# Fitting a minibinder to the strand edge of BolA

A tryptophan marks one end of the binding site on the DNA-binding transcriptional regulator BolA. From it runs an exposed strand, with a helix on one side and a histidine-rich patch on the other.

Target sequence: MNRKARIEEALKDAFDPMHLEVVDESHMHSVPAGAESHFKVLLVSESFADKTLVARHRLLNRTLSPELEGGLHALALHTWTPEEWFAKGGKVPESPPCQGGSKAG

Starting minibinder, 82 residues long: GEEEEYEELKEYFEELKEEERKRAKRKGIKKLSLYLLKAKKNGTIVLIISDDEKEAERTINYYMEKYKDDGIMVLKDVFDVQ

In silico complex, binder last:
Amino acid sequence: MNRKARIEEALKDAFDPMHLEVVDESHMHSVPAGAESHFKVLLVSESFADKTLVARHRLLNRTLSPELEGGLHALALHTWTPEEWFAKGGKVPESPPCQGGSKAG
Amino acid sequence: GEEEEYEELKEYFEELKEEERKRAKRKGIKKLSLYLLKAKKNGTIVLIISDDEKEAERTINYYMEKYKDDGIMVLKDVFDVQ
């Protein structure tokens, strides 16, 4: 299982997300091919209700700690509650959403 | 306000620094770069942790440029692990 898939699995287990997008952006940085070192994550979850952005990041950092130890160099996180996401023009998911159908926010 | 947001981010940054120092020490890494960027718009935090200081600097510069209009706060440290 590659790092992208491990991050997806860990975040699904921890946050039960309405939407999740995990993107390997390593190719945008001057790193060896196959590095899996630079990731973007977009995560929409009720778990973020009443939490500051820093508090949200603490939760994700704790969850993704093994990947940070294992060679992940950069993690760009975009975190929203469903209410925040809908306020930005997000789509209402159909029941129930399929894995891999995530949309950029 | 912004002062409280900065203090929260700084406290978190120091917490991260200690966690990453401990991990790096176990792995025999001598020097570590830790960069944290918060963009007020769009709920963005970028964390960069690397023992390759030049790669880390290029990476944070990329994100500082990308989010320059979003009201960014950036904390940087390059420190000896031992």

Every complex described here is a computed model, and every outcome is a prediction drawn from those models, not a measurement.

The binder's second strand pairs with the backbone of target His73, Leu75, Leu77 and Thr79. Its first helix follows the target helix bearing Val54, His57 and Arg58, while its second covers target Met28, His29 and His38. All replacements are in the binder. Each mutant is made from, and compared with, the incumbent, meaning the best design so far.

## The first helix and the paired strand

What happens with Tyr12Gln + Lys27Arg + Ile45Arg? The predicted loss is large. On the first helix, Tyr12 lies against target Val54, His57 and Arg58, whereas Gln12 touches Val54 and Thr52. Arg27 keeps the hydrogen bond to target Glu69's backbone. On the strand, Ile45 nestles among target Leu53, Val54 and His57; arginine leaves Val54 and brings positive charge near target Arg56. Lost packing and repulsion may both contribute.

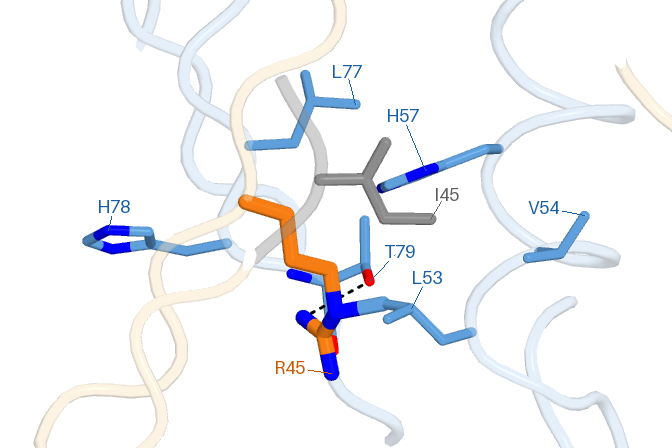
Ile45Arg is shown with the old side chain gray, the new one orange and target residues, including Leu53, Val54 and His57, blue. Here and below, any dashes link polar atoms that lie close in one sampled model; the discussion ignores those that don't recur across predictions.

How does Tyr12Leu fare alone? It is expected to reduce affinity. Leucine still touches target Val54, His57 and Arg58 but cannot reproduce tyrosine's hydrogen bonding to His57, which suggests that the hydroxyl is useful in this setting.

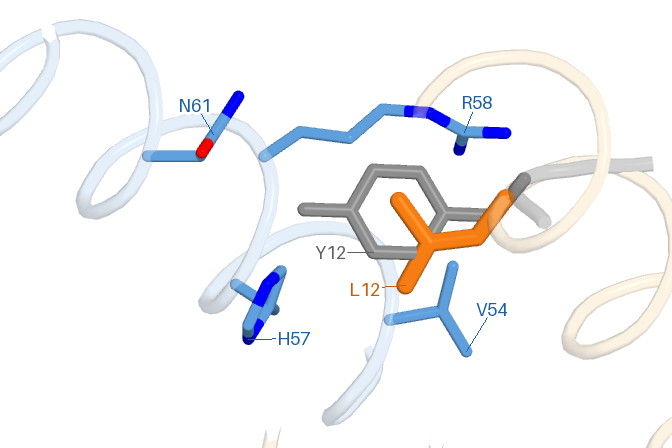
Tyr12Leu appears beside target Val54, His57, Arg58 and Asn61.

What about Glu19Arg + Ile48Arg? The pair is predicted to destabilize the complex. Arg19 turns a glancing contact with target Asn61 into a hydrogen bond, and Arg48 keeps the strand's contact with target Ala74 while reaching His38. However, binder Glu55 and Thr59 lose hydrogen bonds to target His73 and His38, respectively, so Arg48 may be crowding the second helix.

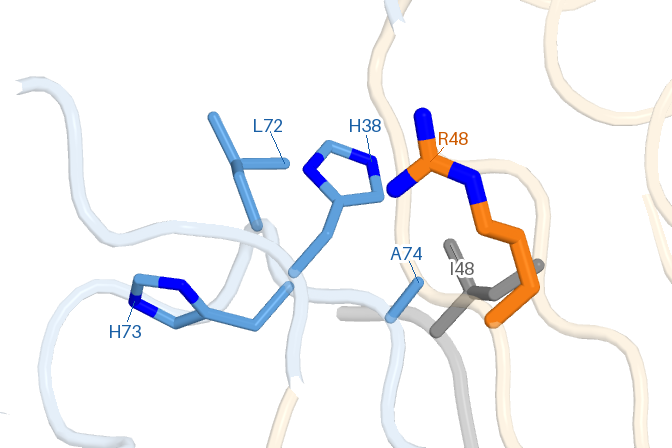
Ile48Arg is drawn with target His38, Leu72, His73 and Ala74.

## The charged flank and the histidine patch

How does the binder respond to Glu15Arg + Arg26Met + Glu55Leu? This mutant is inferior by the score. The first helix loses its salt bridges from Glu15 to target Arg58 and from Arg26 to target Glu69, and Arg15 now faces a like charge. Leu55 touches target Val31 and Leu72 but gives up hydrogen bonds to His38 and His73. Any of these could account for the decline.

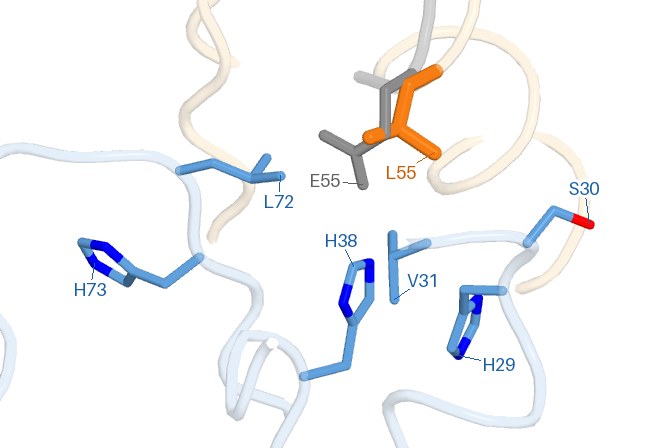
Glu55Leu is seen near target Val31, His38, Leu72 and His73.

What does the charge reversal Lys10Glu do? Predicted affinity is essentially unchanged, and the incumbent stays. Neither side chain at this first-helix position makes lasting contact with BolA.

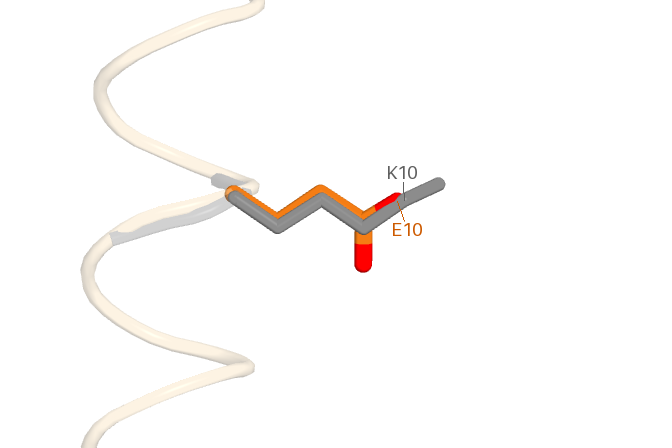
Lys10Glu has no target residue near enough to be drawn.

Where does Lys38Arg + Thr59Ile lead? It brings a predicted loss. Arg38, on the first strand, rests against target Leu53 as lysine does. Ile59, on the second helix, touches target His29 and His38 but lacks threonine's hydrogen bond to His38. These histidines may prefer a polar partner, although neither replacement is tested alone.

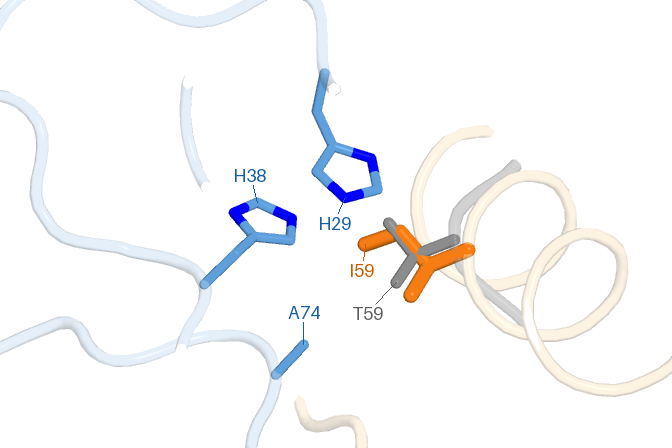
Thr59Ile faces target His29, His38 and Ala74.

And Thr59Asp + Tyr62Phe? This pair is expected to enhance affinity, and the mutant becomes the incumbent. Asp59 hydrogen-bonds to target His29 as well as His38, while Phe62 preserves tyrosine's packing against target Met28 and His29. A carboxylate accepts hydrogen bonds well from histidines, which makes Asp59 a plausible cause, but Phe62 may share the credit.

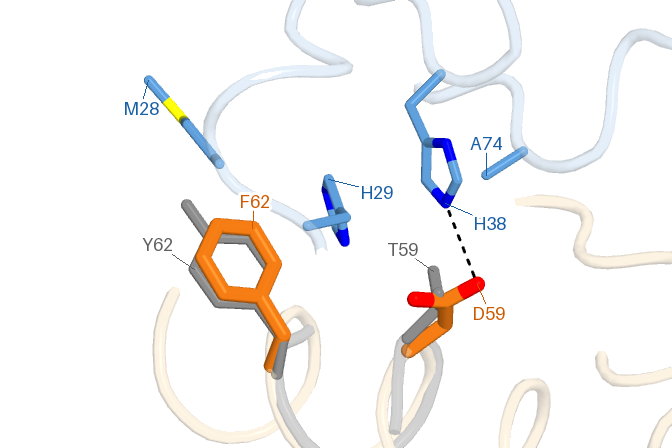
Thr59Asp + Tyr62Phe is shown with target Met28, His29, His38 and Ala74.

## The helices on either side of the strand

What comes of Tyr12Thr? It is predicted to destabilize the complex. Threonine touches target Val54 and hydrogen-bonds to Arg58, but loses tyrosine's hold on His57. It is probably too short to cover this face of the target helix.

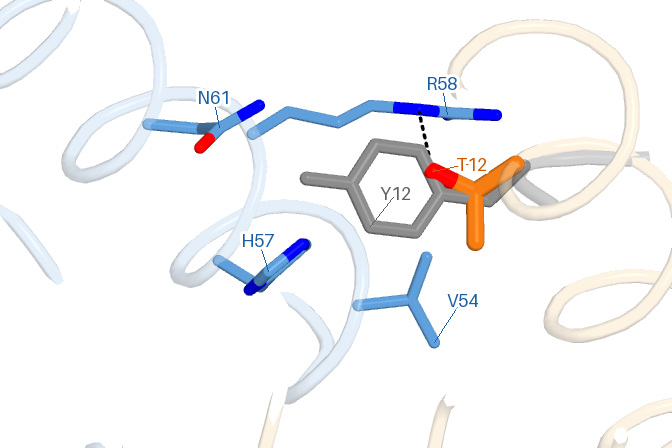
Tyr12Thr lies opposite target Val54, His57, Arg58 and Asn61.

How does Lys38Arg + Asp59Ile compare with the incumbent? It is far inferior by the score. Arg38 again keeps contact with target Leu53. Isoleucine still touches target His38 but forfeits aspartate's hydrogen bonds to His29 and His38, and binder Tyr63 shifts away from target His29. The drop is steeper than when the same side chains replace Lys38 and Thr59, supporting the inference that aspartate suits this patch.

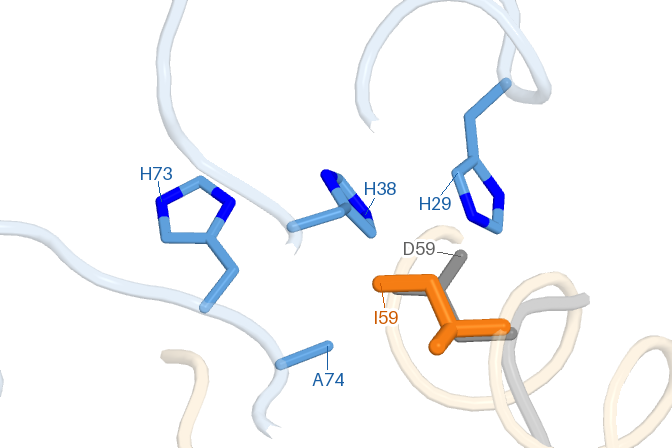
Asp59Ile appears with target His29, His38, His73 and Ala74.

What follows from Glu19Gln + Lys38Gln + Tyr63Leu? The combination is expected to reduce affinity. Gln19 gains a hydrogen bond to target Asn61, and Gln38 stays against target Leu53. Leu63, though, loses tyrosine's contacts with target His29 and Ala74, and binder Phe62 also parts from His29. The second helix may need the reach of a ring here.

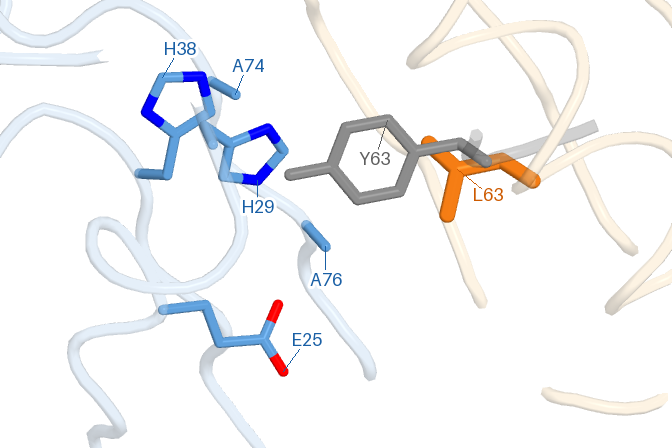
Tyr63Leu is drawn near target Glu25, His29, Ala74 and Ala76.

## The strand edge and the adjoining helix

What is the effect of Gly43Asn? It yields a predicted gain and is carried forward. Glycine offers only a backbone hydrogen bond to target Thr79. Asparagine keeps it, adds hydrogen bonds to target Glu84 and the Thr79 backbone, and lies against Leu53 and Trp80. It appears to fill unused space at this end of the strand while satisfying nearby polar groups.

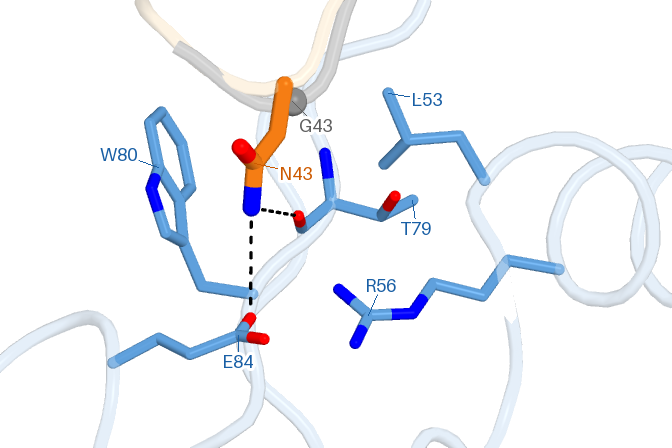
Gly43Asn sits among target Leu53, Thr79, Trp80 and Glu84.

How does Tyr12Leu + Thr44Val + Ile60Leu turn out? It is predicted to stabilize the complex, and all three replacements enter the incumbent. Leu12 touches target Val54 and His57 without tyrosine's hydrogen bonds. Val44 trades a hydrogen bond to target His78 for packing that spans Ala76 and His78. Position 60 has no lasting target contact before or after. Since Tyr12Leu alone is unfavorable in the starting design, the benefit may come from Val44's nonpolar fit or from Leu60 acting within the binder.

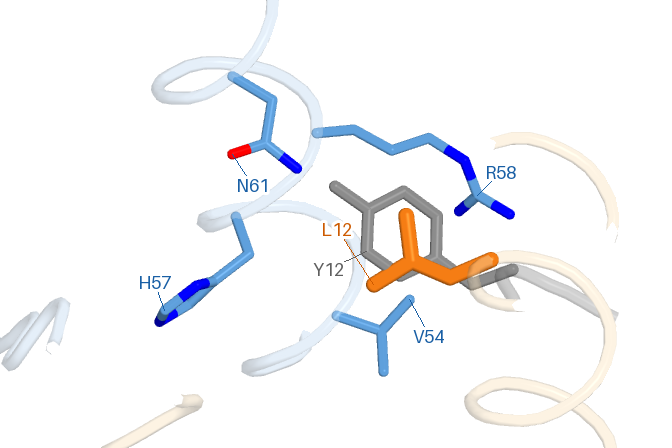
Tyr12Leu is viewed against target Val54, His57, Arg58 and Asn61.

What does Ile45Arg + Asp59Glu bring? The result is a predicted loss. Glu59 maintains hydrogen bonds to target His29 and His38. Arg45 gains one to target Thr79 but abandons Val54 and His57, while binder Asn43 loses its bond to target Glu84. The contacts point more toward arginine as the cause, without clearing the longer acid.

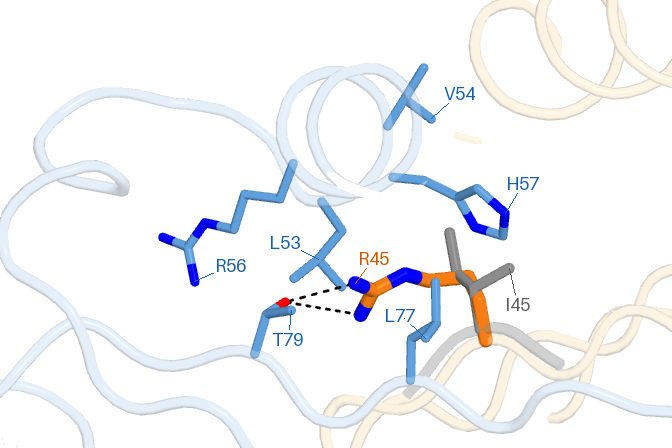
Ile45Arg is shown beside target Leu53, Val54, Arg56, His57 and Thr79.

What about Leu12Ala + Tyr63Ile? Together they are expected to reduce affinity. Where leucine covers target Val54 and His57, alanine only grazes Val54 and Arg58. Ile63 loses the ring's contacts with target His29 and Ala74. Both binder helices surrender packing, so either could be responsible.

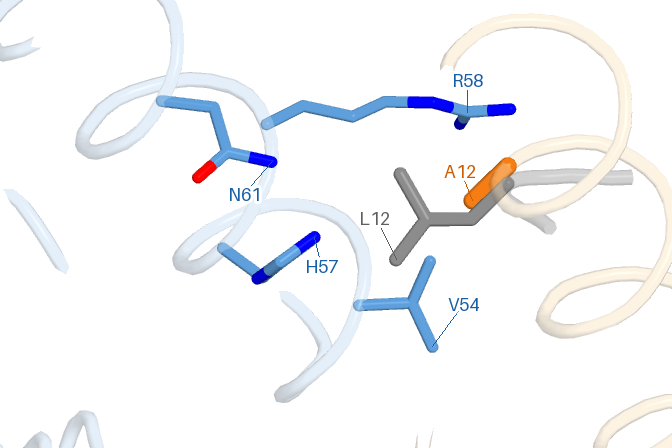
Leu12Ala faces target Val54, His57, Arg58 and Asn61.

How does Leu12Asn + Leu47Val rank? It is inferior by the score. Asn12 exchanges packing against target His57 for a hydrogen bond and touches Val54 and Arg58. Val47 retains the backbone pairing with target Leu75 and adds contact with His57 and Leu75. These contacts do not readily explain the result.

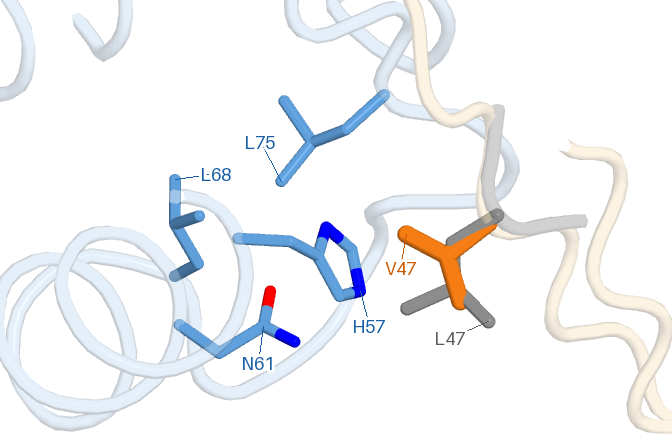
Leu47Val appears near target His57, Asn61, Leu68 and Leu75.

What happens with Arg23Lys + Ile45Leu? The pair is predicted to destabilize the complex. On the first helix, Lys23 keeps arginine's hydrogen bond to target Ser65 but loses the salt bridge to Glu69 and the contact with Leu68. Leu45 has the same partners as isoleucine. Lysine's shorter reach is the more visible explanation, though the altered branching at 45 could also matter.

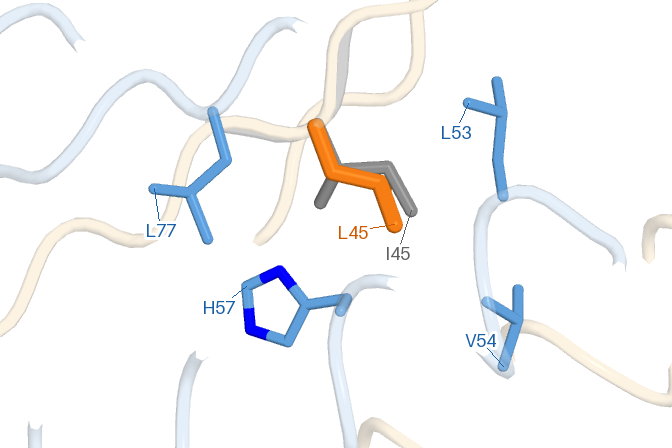
Ile45Leu lies beside target Leu53, Val54, His57 and Leu77.

How does Glu8Ala + Asn43His + Ile45Arg fare? Affinity is expected to fall. Ala8, on the first helix, still touches target Val54 but loses the hydrogen bond to Thr52. His43 rests against target Trp80 and Glu84 without asparagine's hydrogen bond to the latter. Arg45 makes new polar contacts but again leaves target Val54. The individual costs cannot be separated.

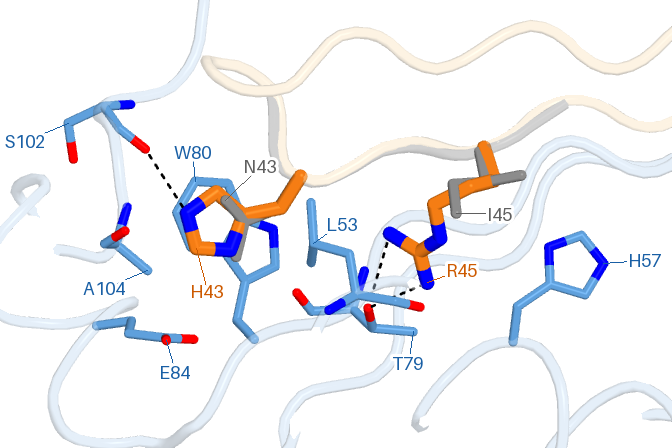
Asn43His + Ile45Arg is drawn with target Leu53, His57, Thr79, Trp80 and Glu84.

What does Glu15Gln change? The predicted stability stays about level, and the incumbent is retained. The salt bridge to target Arg58 becomes a hydrogen bond, which suggests that a neutral polar partner is enough here.

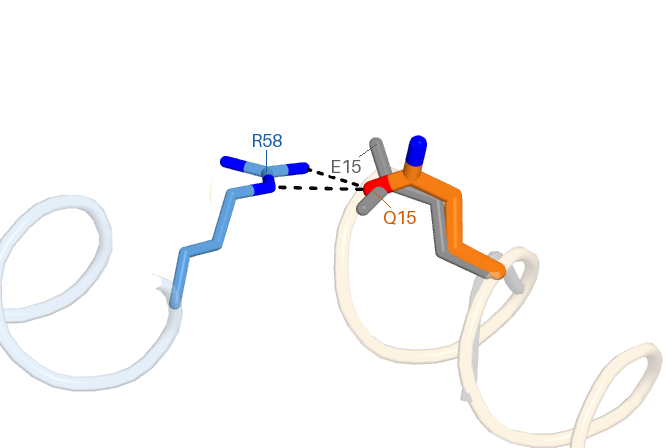
Glu15Gln is shown next to target Arg58.

## The whole interface

The best design overall carries Tyr12Leu + Gly43Asn + Thr44Val + Thr59Asp + Ile60Leu + Tyr62Phe. It is far superior to the start by the score, and its interface is predicted with confidence.

Final sequence: GEEEEYEELKELFEELKEEERKRAKRKGIKKLSLYLLKAKKNNVIVLIISDDEKEAERDLNFYMEKYKDDGIMVLKDVFDVQ

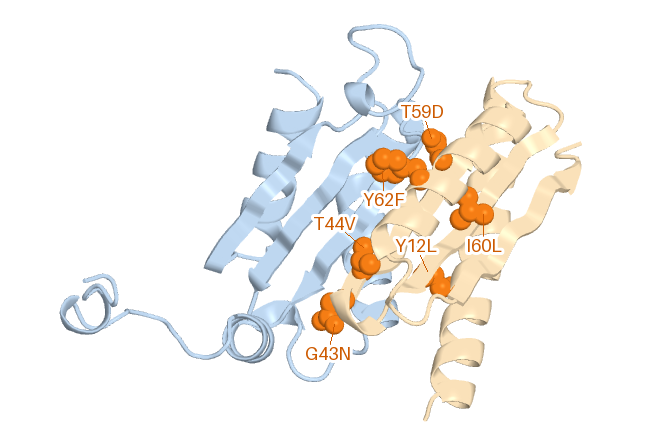
The final complex shows the target in pale blue and the binder in pale orange, with side chains that differ from the start as orange spheres.

## What BolA asks of a binder

The predictions favor a binder strand paired along target His73 to Thr79. Asparagine at binder position 43, reaching target Trp80 and Glu84, is the one gain traced to a single replacement. Beside it, the favored design has nonpolar Val44 and Ile45, the latter against target Leu53, Val54 and His57.

On the first helix, the models prefer a bulky residue at 12: tyrosine in the direct comparison, or leucine accompanied by Val44 and Leu60. They also favor keeping Glu8 near target Thr52, glutamate or glutamine at 15 opposite target Arg58, and arginines at 23 and 26 opposite target Glu69. On the second helix, they favor aspartate at 59 for target His29 and His38, with aromatic rings at 62 and 63.

The predictions argue against small or short polar residues at 12, arginine at 15, 45 or 48, isoleucine at 59, and aliphatic side chains at 63. Most of these warnings come from combined replacements, so the blame on any one remains an inference.